Designing a minibinder against a ketosteroid isomerase-like protein

The surface in question belongs to a ketosteroid isomerase-like protein from Pseudomonadota. It spans helices, strands and the loops between them, and mixes nonpolar, polar and charged side chains. The binder is a helical protein of 63 residues. Every structure, and every gain, loss or tie in affinity, is a computational estimate rather than a measurement.

Target: MSITDPEQRVWLTEGGIELDAEQSPWHRRSTPNEEEIAMPALDEAFDEFMKRRESVSLDYINGNSATLIGISTAHDPATFFPPSGDLIEGAVAVNASNEKGAILFREGSTGGFEVLQSWSEGNLGFWTGLQRAKIRMAGQDREVPMSLRVTEVFRREEGEWKLVHRHADILKSSP

Starting binder: MLSDEEMEREAENLASMAMAYIRYKKKYGGIEKLFELIEKAKEEGDPELQEYLIRVLIAKSIN

Predicted structure:
Amino acid sequence: MSITDPEQRVWLTEGGIELDAEQSPWHRRSTPNEEEIAMPALDEAFDEFMKRRESVSLDYINGNSATLIGISTAHDPATFFPPSGDLIEGAVAVNASNEKGAILFREGSTGGFEVLQSWSEGNLGFWTGLQRAKIRMAGQDREVPMSLRVTEVFRREEGEWKLVHRHADILKSSP
Amino acid sequence: MLSDEEMEREAENLASMAMAYIRYKKKYGGIEKLFELIEKAKEEGDPELQEYLIRVLIAKSIN
Repeated sequence: MSITDPEQRVWLTEGGIELDAEQSPWHRRSTPNEEEIAMPALDEAFDEFMKRRESVSLDYINGNSATLIGISTAHDPATFFPPSGDLIEGAVAVNASNEKGAILFREGSTGGFEVLQSWSEGNLGFWTGLQRAKIRMAGQDREVPMSLRVTEVFRREEGEWKLVHRHADILKSSP
Repeated sequence: MLSDEEMEREAENLASMAMAYIRYKKKYGGIEKLFELIEKAKEEGDPELQEYLIRVLIAKSIN
């Protein structure tokens, strides 16, 4: 059996791919994972992560939950206190709730964070401050303004910051 | 025999009771029920209820 055989060239692409899926010879995405999916740097500083957390919030209020799920813990315990006054407990339940919730929001929503305090030590970090947004909903032409008081706690898991607790409630009008 | 003012107060009471009922159902009915109630409010031409329900829906999920 010869590698130079034309019929062998056909199986070479097939056999190499099947027997050794990572060894697929076609530039099998030697870079696609990192280029197509932005990977956070290991030991990302909390200050830099907070900029990414804000971007994740913008993705979410534009209808995309994938980046939020990516920075949320998959491990109990995890909790979410939404502004509605509900309690969502458990990593699976929090992630499922957030995944369902994102479909409500439409492109064109805007918003951002005003960080009043933040701190990190070792594998724990938190911020507290304000989130202000103008929300566009599916099927609605009107923007809905929301101003929230927010505290979030993060734990570093395997080198990555993960959301383990979010508390948000309505900020009353300022004077 | 009701005056115009009494009729308005009764209409406001009925609207308040409807809102309380809707809050109860949304608490136990979840997001899918809220979508249904929003569509009903739209079909019935009740923009105040519709806006309230939309704000509740946002408040359940905003991140």

Each variant is made from the running best, initially the starting binder, and compared with it. Substitutions are always in the binder.

Is the predicted effect of S61F, in helix 3, positive, negative or null? Positive. The starting binder has no reliable placement, whereas F61 settles against target G101, L104 and F105, with a backbone hydrogen bond to target Y60. The ring probably supplies a nonpolar anchor that serine cannot. This variant becomes the running best.

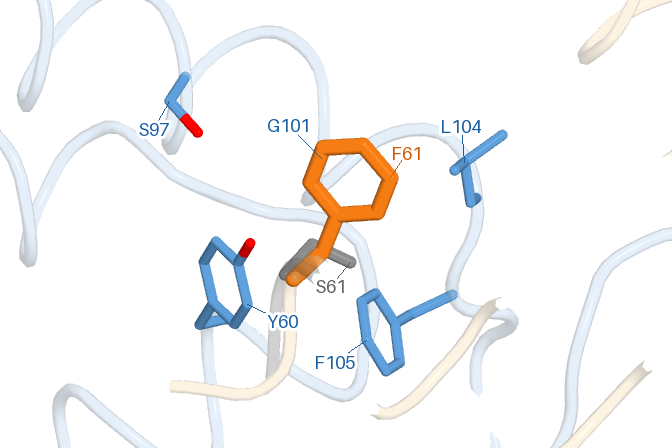
S61F, with the old side chain gray, the new one orange, and target Y60, S97, G101, L104 and F105 blue. Only one of the repeated predictions is pictured each time, with dashes for its possible hydrogen bonds; some don't hold up in repeat predictions, and the text doesn't count them.

Does N63D, at the binder's C-terminus, gain or lose predicted affinity? It loses a great deal. N63 hydrogen-bonds to target R53 and N98 and rests against target Y60, L68 and R166. With aspartate, the binder no longer docks convincingly, which suggests that this site prefers a neutral amide. N63 stays.

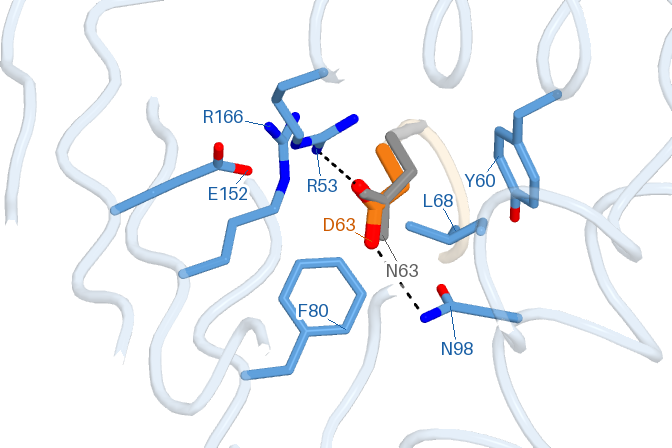
N63D, with target R53, Y60, N98, E152 and R166.

Is A59N, in helix 3, expected to outperform the running best? No, it is about on par. Both residues lie against target P83 and S84 and share a backbone hydrogen bond with the latter. The amide finds no new partner, and the substitution is dropped.

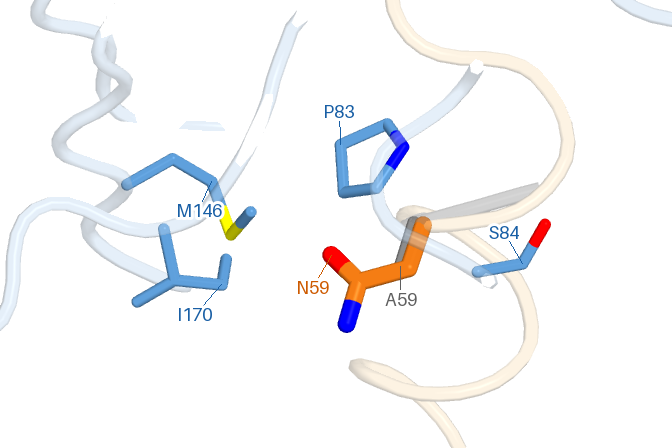
A59N, with target P83, S84, M146 and I170.

Is the computed effect of E12D, in helix 1, positive, negative or null? Essentially null. E12 only grazes target R106, and the shorter aspartate makes no lasting contact. Binder N13 also loses its hydrogen bond to that arginine, apparently at little cost. E12 is kept.

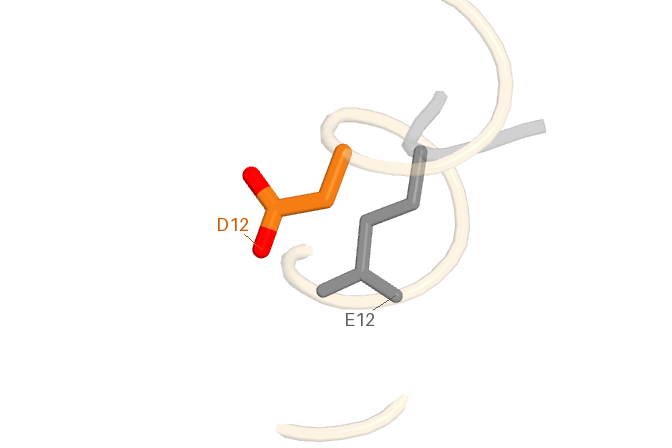
E12D, with no target residue near enough to draw.

Do Q50E and K60M together, both in helix 3, raise or lower predicted affinity? They raise it. Position 50 trades a hydrogen bond to target Q140 for a salt bridge with target R142, and binder E51 now leans on target R142 and V144. Position 60 gives up a salt bridge with target D86, leaving methionine to brush target P82 and S84. Neither substitution can be credited alone, and both are carried forward.

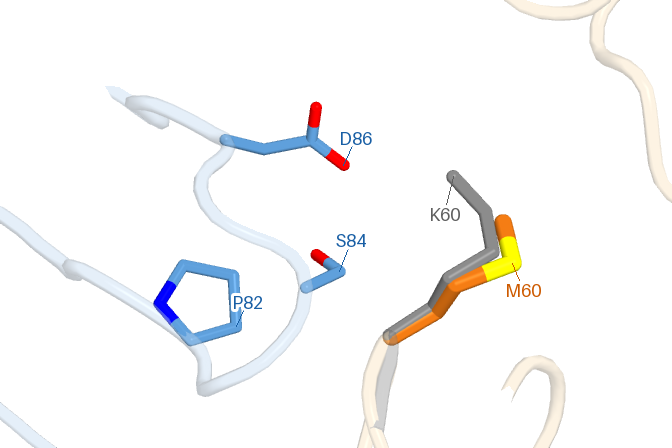
K60M, with target P82, S84 and D86.

Would M60H be predicted to beat the running best? No, it underperforms. Histidine hydrogen-bonds to target S84 and touches target D86, but the binder loses its E50 salt bridge to target R142 and its K42 hydrogen bond to target Q140. A rigid ring may fit less easily than a flexible chain. M60 stays.

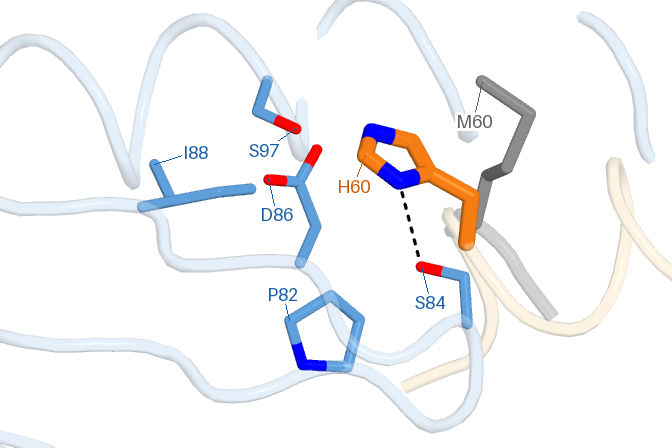
M60H, with target P82, S84, D86 and I88.

Is the modelled effect of I31V, in helix 2, positive, negative or null? Roughly null. I31 touches target L104, while valine, a carbon smaller, does not reliably reach it. That contact seems dispensable, and the running best is unchanged.

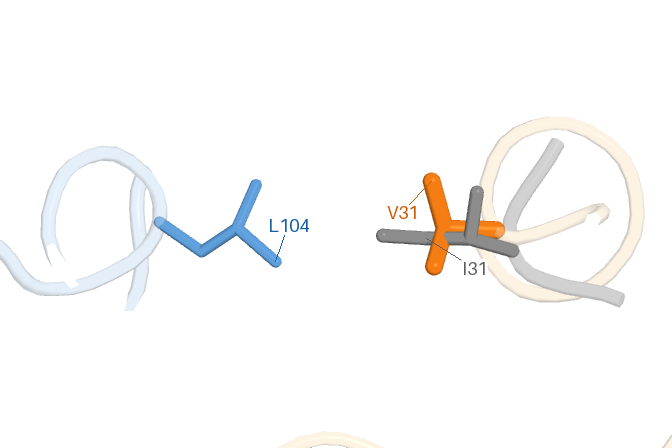
I31V, with target L104.

Does E50P gain or lose predicted affinity? It loses. The salt bridge to target R142 disappears, as does the packing of binder E51 and I54 against that arginine. Proline lacks both a charge and a backbone NH, so it may disturb helix 3 as well as remove the ion pair. E50 stays.

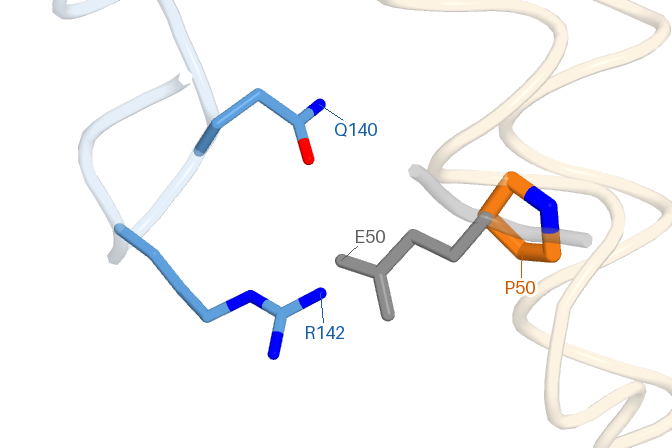
E50P, with target Q140 and R142.

Is N63D, now on a binder carrying E50 and M60, expected to outperform the running best? No, it underperforms. This time the binder docks, and aspartate forms salt bridges with target R53 and R166. However, it lies near the like charge of target E152, and the backbone hydrogen bond to target Q131 is gone. Repulsion and the cost of burying a charge could explain both aspartate results. N63 is retained.

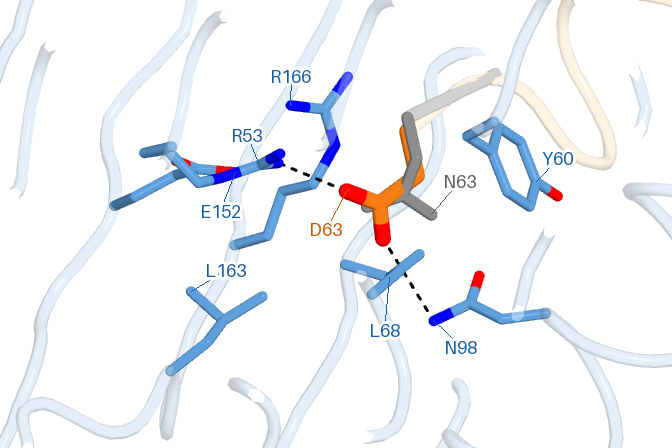
N63D, with target R53, N98, E152 and R166.

Is the predicted effect of A59I positive, negative or null? Strongly positive. Isoleucine still lies against target P83 and S84, though without the backbone hydrogen bond, and the whole binder shifts. In helix 1, M7 reaches target L171, and E10 meets target P145 and M146, while the E50 salt bridge is lost. Since asparagine made little difference here, branched nonpolar bulk probably favors the new arrangement. This variant becomes the running best.

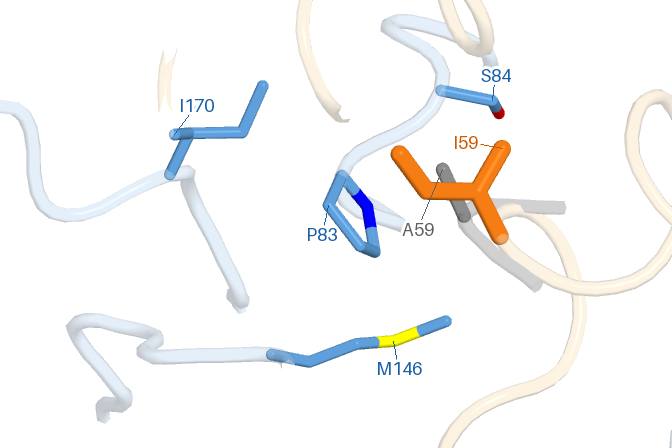
A59I, with target P83, S84, M146 and I170.

Does P47D, in helix 3, gain or lose computed affinity? It loses heavily. Proline barely reaches target Q140. Aspartate forms a salt bridge with target R142, as does binder E50, but the binder moves, and M7 and E10 lose their packing on target L171, P145 and M146. The ion pairs apparently cannot make up for that. P47 stays.

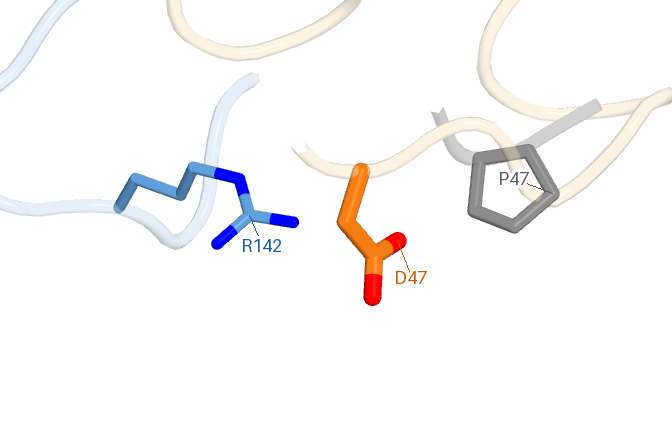
P47D, with target R142 and the old binder laid onto the new pose.

Is F35Q, in helix 2, predicted to surpass the running best? No, it falls far short. F35 covers target K100, I103 and L104, whereas glutamine only skims L104. The binder shifts and sheds the same helix 1 contacts. This largely nonpolar patch seems to need a broad hydrophobic partner, and F35 is kept.

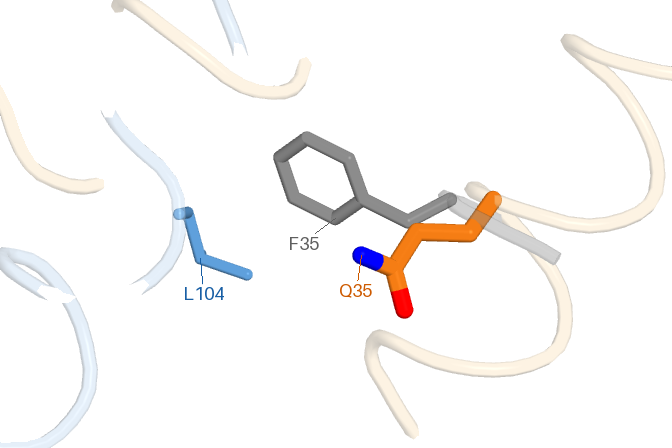
F35Q, with target L104 and the old binder laid onto the new pose.

Is the expected effect of A18E, in helix 1, positive, negative or null? Strongly negative. Alanine sits against target S84, but glutamate holds no steady contact, and the binder moves, loosening M7 and E10. A long, charged side chain probably cannot fit where a methyl group does. A18 stays.

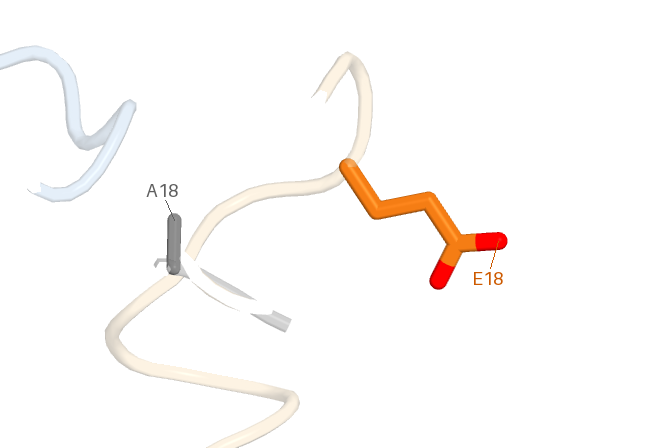
A18E, with the old binder laid onto the new pose and no target residue near enough to draw.

Does M60I gain or lose predicted affinity? It loses a great deal. Since the shift that came with I59, M60 has nestled against target P82, S84, D86 and I88. Isoleucine only brushes target F80, P82 and S84, and binder M7 and E10 lose contacts too. Together with the histidine result, this suggests that length and flexibility matter beyond hydrophobicity. M60 is retained.

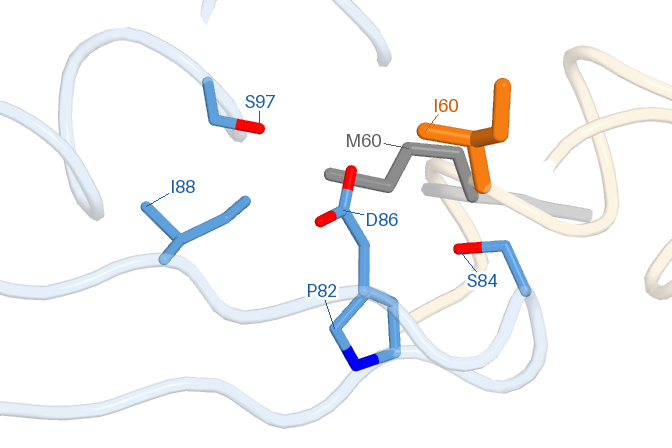
M60I, with target P82, S84, D86 and I88.

Is Y28H, in helix 1, expected to outdo the running best? No, it does far worse. Neither residue steadily touches the target, so direct contacts do not explain the result. Binder E10 loses its hold on target M146 and S147, perhaps because tyrosine supports the binder's own fold. Y28 stays.

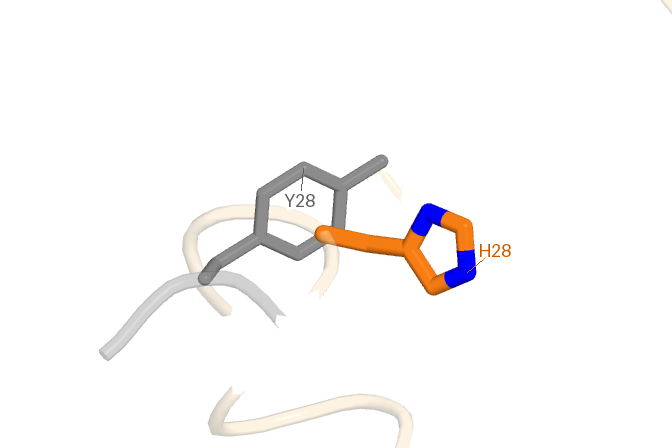
Y28H, with no target residue near enough to draw.

Is the predicted effect of L2H, near the N-terminus, together with M17R, in helix 1, positive, negative or null? Strongly negative. L2 grazes target S174 and M17 rests on target V144, while neither replacement keeps a contact. The binder shifts, and M7 and E10 lose their packing. Arginine is a plausible misfit against valine, but the two effects cannot be separated. Both substitutions are dropped.

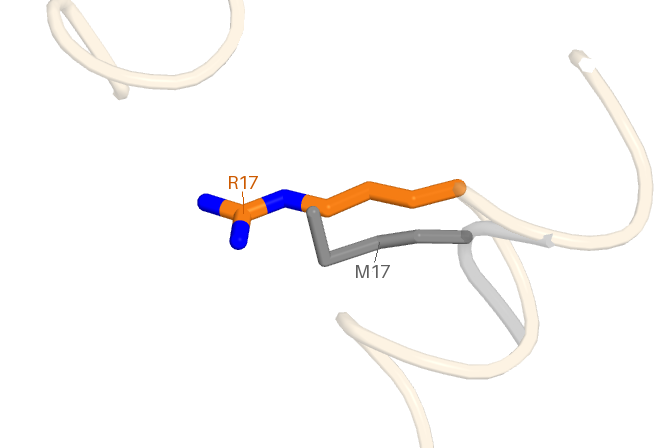
M17R, with the old binder laid onto the new pose and no target residue near enough to draw.

The best design overall carries Q50E, A59I, K60M and S61F. It is predicted to bind far better than the starting binder, with a confidently modelled interface.

Final binder: MLSDEEMEREAENLASMAMAYIRYKKKYGGIEKLFELIEKAKEEGDPELEEYLIRVLIIMFIN

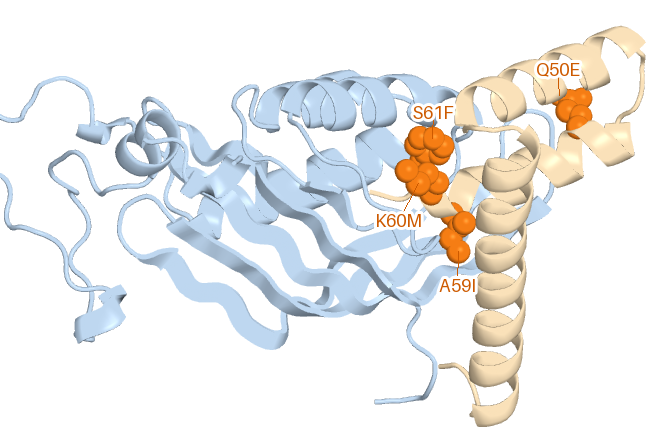
The final complex, with the target pale blue, the binder pale orange, and side chains that differ from the start as orange spheres.

The predictions favor an interface centered on the binder's C-terminal end. They call for branched nonpolar bulk at position 59 against target P83 and S84, a flexible methionine at 60 along the target loop from P82 to I88, and a neutral asparagine at 63 bonding to target R53 and N98. Aromatic rings at 35 and 61 cover the region around target L104, joined by binder I54, L57 and I58.

Helix 1 supplies further support, with a small A18 against target S84, M17 on target V144, M7 on target L171, and E10 hydrogen-bonded to target S147. The final model also pairs binder K25 with target D86 and binder E51 with target R142, though neither binder residue is varied.

The predictions disfavor acids at binder positions 18, 47 and 63, glutamine at 35, proline at 50, histidine at 28, and histidine or isoleucine at 60. Above all, they favor preserving close packing along helices 1 and 3 over adding a salt bridge that disturbs it.